# Shaping a minibinder against a POTRA domain-containing protein

The target is a POTRA domain-containing protein from Bacteroidota, and the sequence used here may be just one domain of it. The binder is an 86-residue minibinder.

Target sequence: MARLFILLVTVICFEFSNAQLKPFPGAPKPLTEKQEELEEKNRSCVHRDKFSQQQRLKLYPFNKAAQVQIVSFDKPDTLIEGKLPMKNKKVDYSQLKEIKTLEKAEIDSLTDILYNNGYRGEFHMEMESLCYNPRNAILFADSTGKAFAFIELCFECQGYKTSSSAVKTGDFCDQKYKLIQTFFSKHGIEFGTKENADE

Starting binder: MKFNPEDLTKAILAYERGEEGADRAFRRQIRLLIDAEGIKLGEERVFVFPNPDDPSKVVEIIIHYRKDGRIEVKVQIRRRRPGDEQ

Co-folded model of the target and the binder:
Amino acid sequence: MARLFILLVTVICFEFSNAQLKPFPGAPKPLTEKQEELEEKNRSCVHRDKFSQQQRLKLYPFNKAAQVQIVSFDKPDTLIEGKLPMKNKKVDYSQLKEIKTLEKAEIDSLTDILYNNGYRGEFHMEMESLCYNPRNAILFADSTGKAFAFIELCFECQGYKTSSSAVKTGDFCDQKYKLIQTFFSKHGIEFGTKENADE
Amino acid sequence: MKFNPEDLTKAILAYERGEEGADRAFRRQIRLLIDAEGIKLGEERVFVFPNPDDPSKVVEIIIHYRKDGRIEVKVQIRRRRPGDEQ
Repeated sequence: MARLFILLVTVICFEFSNAQLKPFPGAPKPLTEKQEELEEKNRSCVHRDKFSQQQRLKLYPFNKAAQVQIVSFDKPDTLIEGKLPMKNKKVDYSQLKEIKTLEKAEIDSLTDILYNNGYRGEFHMEMESLCYNPRNAILFADSTGKAFAFIELCFECQGYKTSSSAVKTGDFCDQKYKLIQTFFSKHGIEFGTKENADE
Repeated sequence: MKFNPEDLTKAILAYERGEEGADRAFRRQIRLLIDAEGIKLGEERVFVFPNPDDPSKVVEIIIHYRKDGRIEVKVQIRRRRPGDEQ
């Protein structure tokens, strides 16, 4: 009886000690130059062997995909911003400009880019892009060839959207968009992947 | 160092143009704004400034100081509306 009571008190004291450790607030006061440099470095991508090839393939939506495709699409004149073409709430392949179905080695490279590149460290200020005008996507298709999930990408604006919150993307650290953009260009998707948007 | 709306809008426009060092300058101006306005944990604030390059437009900044200590910043350049005057 007394030993169990002492253990409960010890556990409670530990929780109160941890509960007094508040998350470090953002910077309500100006950071020093050194602190700003650290924040900037911490947002940068670092490659780590966090996930093996097999582990990366177990992440949704790769674990459900019979095919993985990278694509481009144009903005129709009737829209203010680009959008992955949809018909009846499904991806409309007939409106895609370029389509590449990835081979096994290319899926290995893509999953390494997505899941093994992440933030160097902690940072406190997240900024959302002023624009979002996508021209590209990663599509995940079932055995019938129909896309059941996607990652929509705006390389120019450095933004993304997913088909659902279940899609695992990894961290979008500062260089991630350029890594994905280079992968798209290397594997035959040229529309939307050029650094100079004035084509 | 004191918050100056002109320095903030200059930093935003430099960032939009992709100028070197503009990202750091923009983030610094946001921190100065947070300090000057006394924004607290869990608070969301909206700020609207004139666009010096286009008088028909404004720069809208939404700052959410999350309860977990993260700062989320959304910036939009949009058309001026009645009631945007500061």

The site on the target includes a strand running from M125 to S129, a proline-rich loop around P28 and P30, and a charged helix bearing E36, E40 and R43. The binder sets its second helix against this surface and pairs its third strand with the target's strand.

All structures and outcomes here are computed predictions, not experimental measurements. Each variant is built on the reference, the best design so far, and replaces it only if predicted to bind better.

## 1. R27N

Binder R27, in the second helix, lies against target M125, M127 and R43, despite sharing R43's charge, and hydrogen-bonds to the M125 backbone. Predicted affinity after R27N stands far below that of the reference.

The variant has no reliable docked arrangement, so its contacts cannot be read. Asparagine is probably too short and polar to cover the methionines as arginine's long stem does.

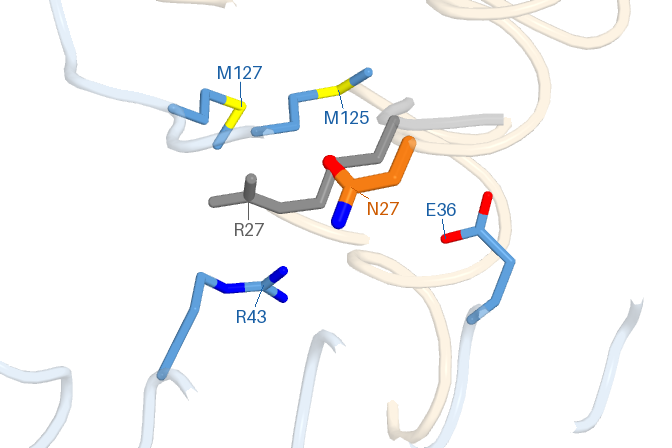
R27N beside target E36, R43, M125 and M127, with the old side chain gray, the new one orange and target residues blue. These views use one predicted model apiece and draw its polar contacts as dashes; the text goes by what most predictions agree on, which may be fewer bonds.

## 2. G18R

Binder G18 sits in a loop and makes no consistent contact with the target. If G18R were made, binding would be expected to improve.

The arginine hydrogen-bonds to the backbone of target E156, while binder R28 gains a salt bridge to target E36. A long side chain may help by reaching surface that glycine cannot. G18R joins the reference.

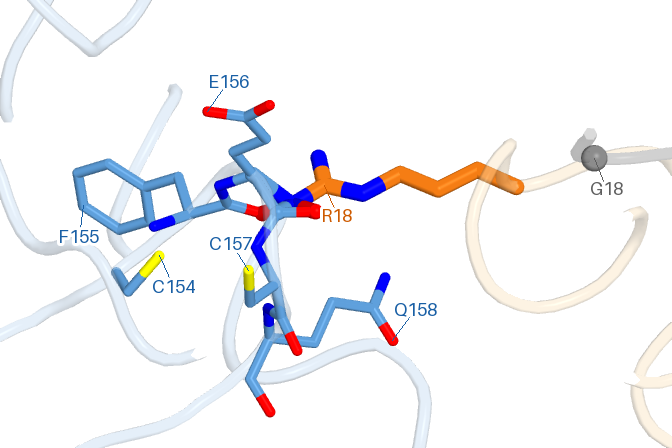
G18R with target residues C154 through Q158.

## 3. E16Y/G69L/I71W

Let's talk about E16Y/G69L/I71W. Binder E16, in the first helix, hydrogen-bonds to target S129. In the third strand, G69 grazes target G26, while I71 rests on target P28 and M125 and pairs its backbone with H124 and E126. The combination is predicted to hurt binding badly.

Y16 keeps the hydrogen bond and reaches target C131, L69 finds no steady partner, and W71 retains isoleucine's contacts. However, binder R27 loses its packing on target M125, and binder Y65 leaves target P28. Tryptophan may crowd its neighbors, though no single substitution can be blamed.

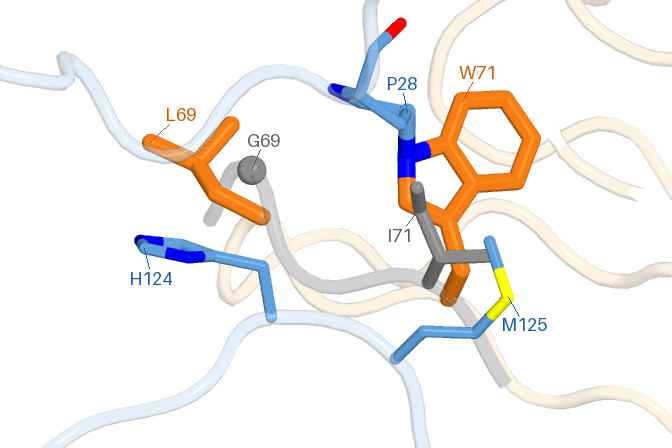
I71W and G69L near target P28, H124 and M125.

## 4. R27I

This substitution puts a branched hydrocarbon where binder R27 meets target R43, M125 and M127. By the model's reckoning, the R27I variant is a much weaker binder than the reference.

Isoleucine still touches both methionines, but the R43 contact and the bond to the M125 backbone disappear, as does binder R18's bond to target E156. Hydrophobic contact alone seems insufficient here.

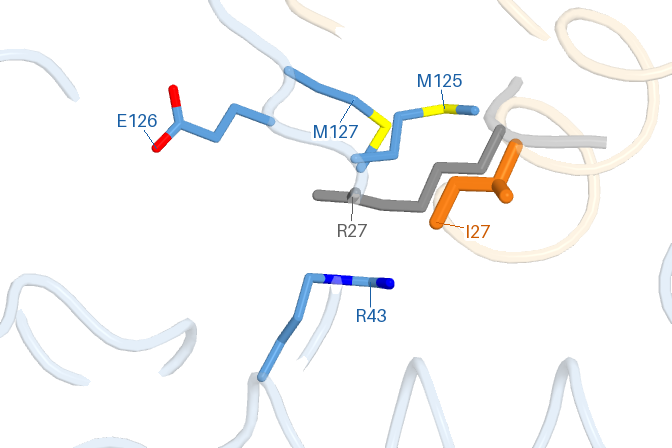
R27I among target R43, M125, E126 and M127.

## 5. R27M

Here an unbranched, uncharged chain replaces binder R27 against target R43 and the two methionines. If R27M is tested, it is predicted to come out behind the reference.

M27 preserves that packing but cannot donate the hydrogen bond to target M125. The binder shifts, and its D23 loses a salt bridge to target R43. The loss is milder than with asparagine or isoleucine, suggesting that length supplies part of arginine's value and its polar tip adds more.

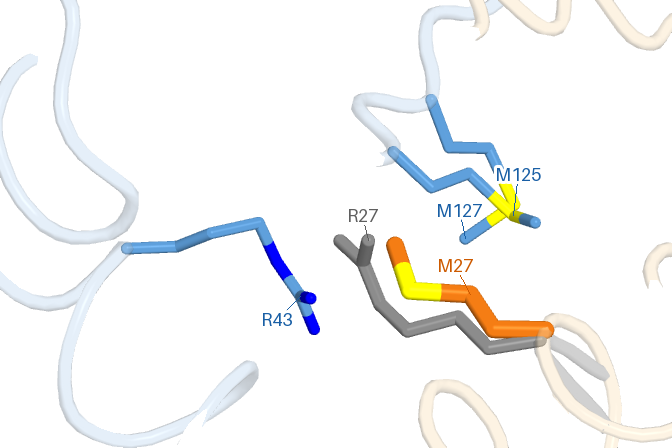
R27M near target R43, M125 and M127, with the two designs superimposed.

## 6. R28K

Binder R28, in the second helix, leans on target E36 and forms a salt bridge with it. Computed affinity after R28K stands about level with that of the reference, which keeps its arginine.

Lysine pairs with target E33 instead, so this acidic patch apparently accepts either positive side chain. Binder R18's bond to target E156 also vanishes at no evident net cost, which leaves the reason for G18R's predicted benefit uncertain.

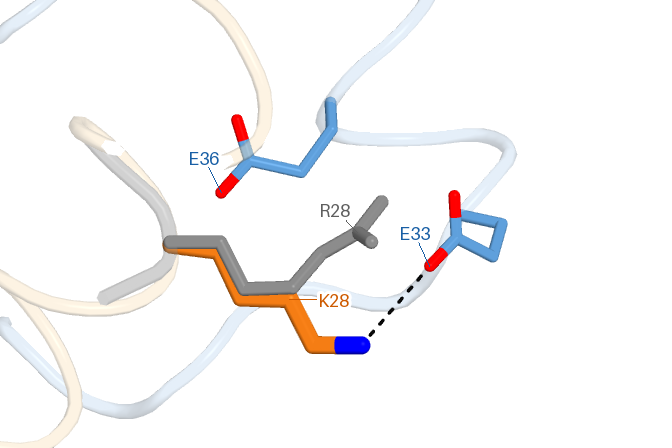
R28K with target E33 and E36.

## 7. E16K/D23S/R31H

Binder E16 hydrogen-bonds to target S129, and D23 forms a salt bridge with target R43. Binder R31, in the second helix, touches target L31 and M125 and bonds to the A27 backbone. If E16K/D23S/R31H were made, the model suggests binding would be compromised.

K16 now rests on target L130, S23 has no lasting contact, and H31 sits against target P30 and M125. The polar links of all three old residues are gone, a plausible cost that cannot be divided among them.

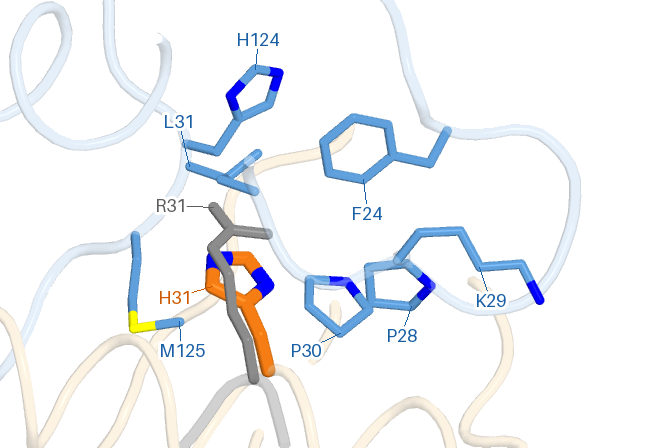
R31H near target F24, P28, P30, L31 and M125.

## 8. R27V/L32M/I71V

Let's talk about R27V/L32M/I71V. Binder R27 covers the target's methionines, L32 only brushes target P30, and I71 contacts target P28 and M125. Together, the substitutions are predicted to weaken binding severely.

No dependable complex emerges. Losing R27 could be enough, given the earlier single substitutions, but the other changes may contribute.

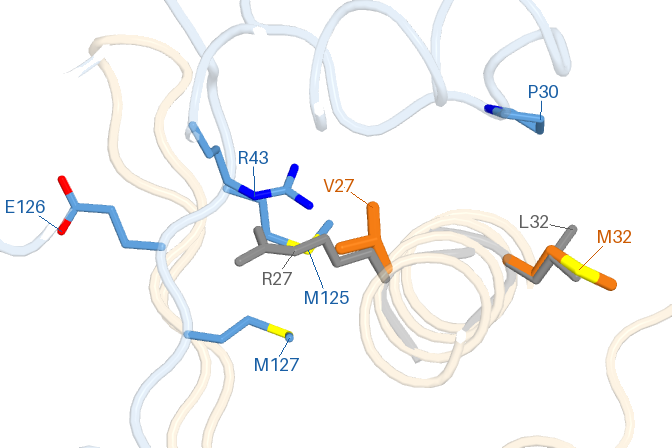
R27V and L32M near target P30, R43, M125 and M127, with the two designs superimposed.

## 9. R31Y

Binder R31 lies between the target's proline-rich loop and its strand, touching L31 and M125 and bonding to the A27 backbone. By the model's reckoning, the R31Y variant is a stronger binder than the reference.

Tyrosine nestles against target F24, P28, K29, P30, L31 and M125. Its broad ring probably fills this largely nonpolar pocket better than a flexible, charged arginine, outweighing the lost hydrogen bond. R31Y is carried forward alongside G18R.

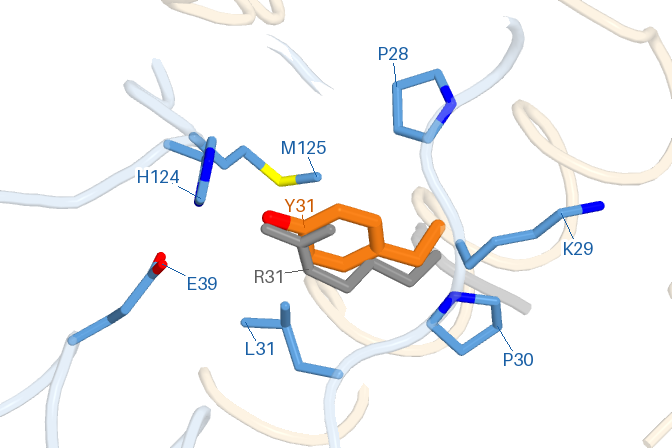
R31Y among target P28, K29, P30, L31 and M125.

## 10. Y31N

Binder Y31 now spans the pocket between the target's loop and M125. If Y31N is tested, it is expected to come out behind the reference.

Asparagine hydrogen-bonds to target H124 but gives up the ring's packing. The binder moves, and its Y15 and V75 leave target L130. A small polar group seems a poor exchange for filling the pocket.

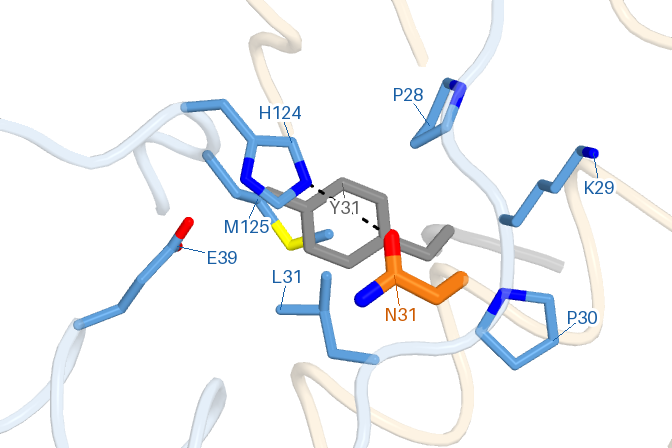
Y31N near target P28, P30, L31, H124 and M125.

## 11. E16L/D35E/Y65K

In the current reference, binder E16 touches target L130, and D35 in the second helix forms a salt bridge with target K29. Binder Y65, in the second strand, rests on target P28 and bonds to the F24 backbone. Modelled affinity after E16L/D35E/Y65K stands far below that of the reference.

L16 and E35 make only glancing contact, and K65 has no stable partner. The binder repositions, and its Y31 loses target F24. Removing an aromatic ring from the proline-rich loop is a plausible cause, though it is not isolated here.

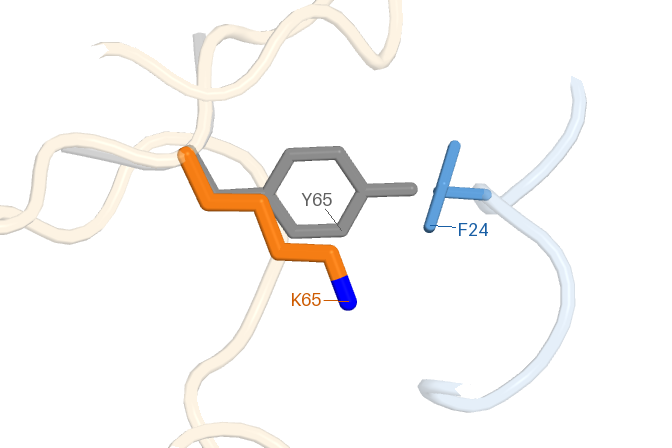
Y65K near target F24, with the two designs superimposed.

## 12. K67L

Binder K67 sits in a loop and just skims target P23. If K67L were made, predicted binding would be essentially untouched.

Leucine makes no regular contact, so its hydrophobic surface probably has nothing to bury against. The reference retains K67.

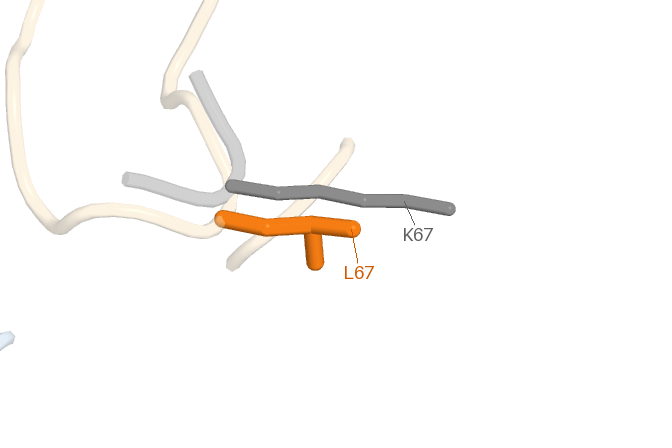
K67L, with no target residue close enough to be drawn.

## 13. Y31R/D35E/I71Y

Let's talk about Y31R/D35E/I71Y. Binder Y31 fills the loop pocket, D35 pairs with target K29, and I71 touches target P28 and M125. This set is predicted to hurt binding.

R31 forms salt bridges with target E36 and E39 but covers less of the loop. E35 loses the K29 bridge, and Y71 keeps the strand pairing while leaving target M125. The new charge pairs apparently fail to make up for these losses.

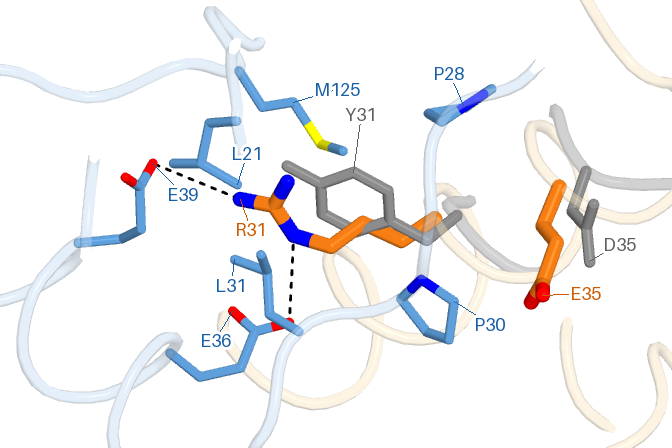
Y31R and D35E near target P28, P30, L31, E36, E39 and M125.

## 14. Y31R/K40E/I71Y

Binder Y31 and I71, both touching target P28 and M125, change along with K40, a loop residue with no settled target contact. By the model's reckoning, the Y31R/K40E/I71Y variant is a weaker binder than the reference.

R31 again reaches target E36 and E39, E40 of the binder finds no partner, and Y71 keeps only its backbone pairing. As in the previous variant, binder Y65 leaves target P28. The shared Y31R/I71Y pair is the likely cause, and Y31R alone would undo an earlier predicted gain.

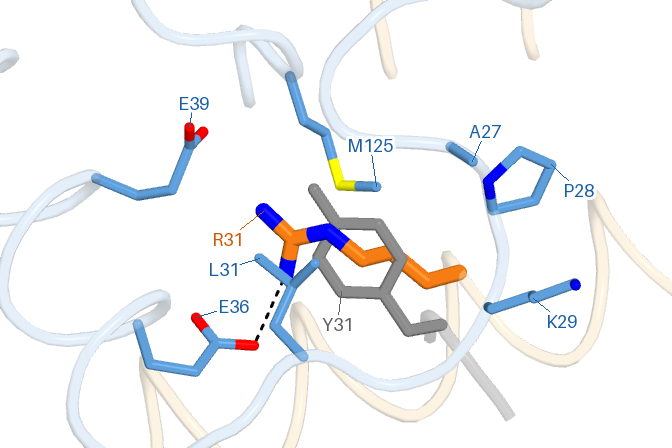
Y31R near target P28, K29, L31, E36, E39 and M125.

## 15. I34V

Binder I34, in the second helix, sits against target P28. If I34V is tested, the prediction is that it comes out about level with the reference.

Valine keeps the proline contact, suggesting that isoleucine's extra carbon adds little. I34 stays in place.

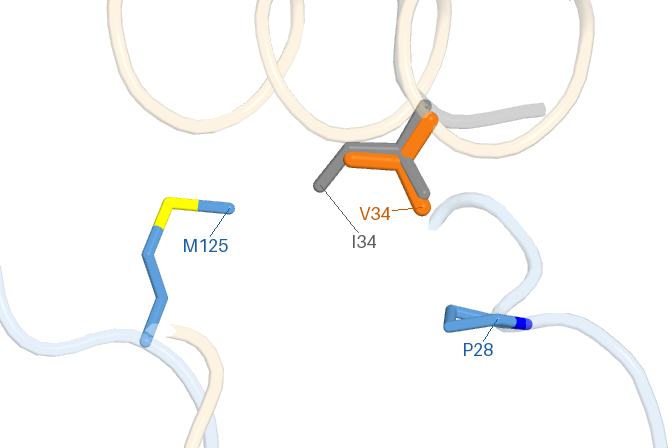
I34V beside target P28 and M125.

## 16. I71W/V73Y/R79W

All three positions lie in the binder's third strand. I71 and V73 pair with the target's backbone and pack against M125, with I71 also on P28 and V73 on M127. Binder R79 has no persistent contact. Predicted affinity after I71W/V73Y/R79W stands far below that of the reference.

The model finds no convincing binding arrangement. Large rings at 71 and 73 may obstruct the close approach that strand pairing needs, although their separate effects are unknown.

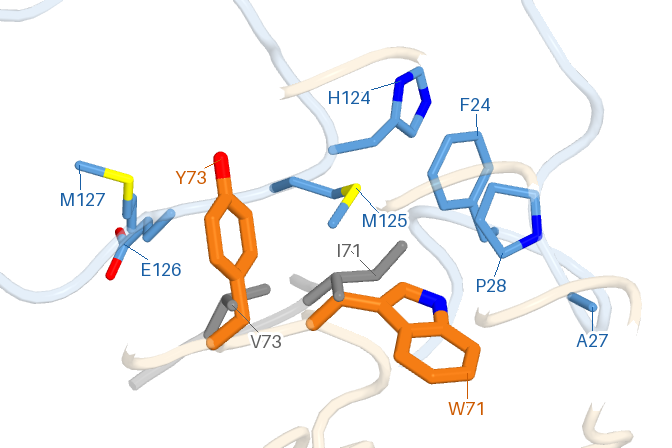
I71W and V73Y near target F24, P28, H124, M125, E126 and M127.

## 17. F26L/D35E/R70L

Binder F26, in the second helix, touches target M127, and D35 pairs with target K29. Binder R70, in the third strand, contacts target F123, bonds to its backbone and forms a salt bridge with E126. If F26L/D35E/R70L were made, binding would be expected to improve.

L26 keeps the M127 contact, E35 settles against target P30, and L70 packs against target L21, F123 and E126. Binder V75 adds backbone pairing with target E128. Better nonpolar burial and longer strand pairing may outweigh the lost salt bridges, but no substitution earns the credit alone. All three are kept.

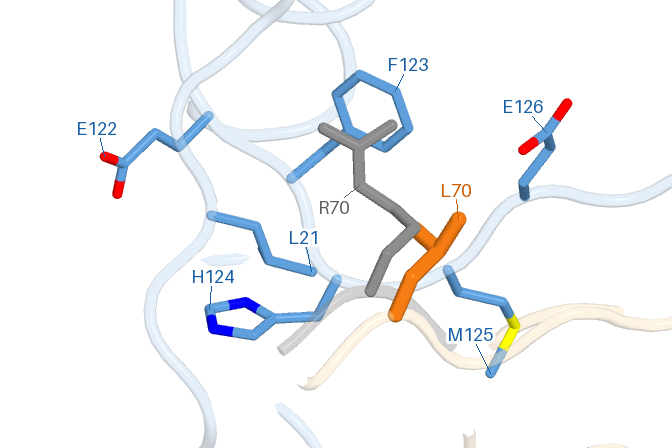
R70L near target L21, F123, H124 and E126.

## What this target wants

The best design carries G18R/F26L/R31Y/D35E/R70L and is predicted to bind far better than the starting binder.

Final binder: MKFNPEDLTKAILAYERREEGADRALRRQIYLLIEAEGIKLGEERVFVFPNPDDPSKVVEIIIHYRKDGLIEVKVQIRRRRPGDEQ

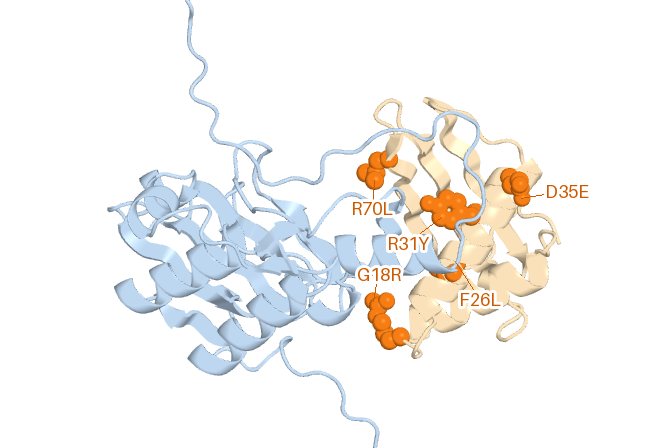
The final complex, with the target pale blue, the binder pale orange and side chains that differ from the start as orange spheres.

The predictions favor a binder that covers target M125 and M127, fills the pocket by the proline-rich loop and pairs with the target's strand. The clearest preferences are arginine at binder position 27, for its long stem and hydrogen-bonding tip, and tyrosine at 31, for its broad packing surface. Arginine also beats glycine at 18.

Evidence from combined substitutions is less direct. It favors keeping compact, branched side chains at binder positions 71 and 73 and tyrosine at 65, with the leucines at 26 and 70 and glutamate at 35 supported only as a set. Binder positions 28, 34 and 67 tolerate the alternatives tried.

The predictions argue against replacing binder R27, putting a small polar residue at 31, or crowding the paired strand with aromatic rings. On this surface, extra salt bridges do not appear to compensate for lost packing.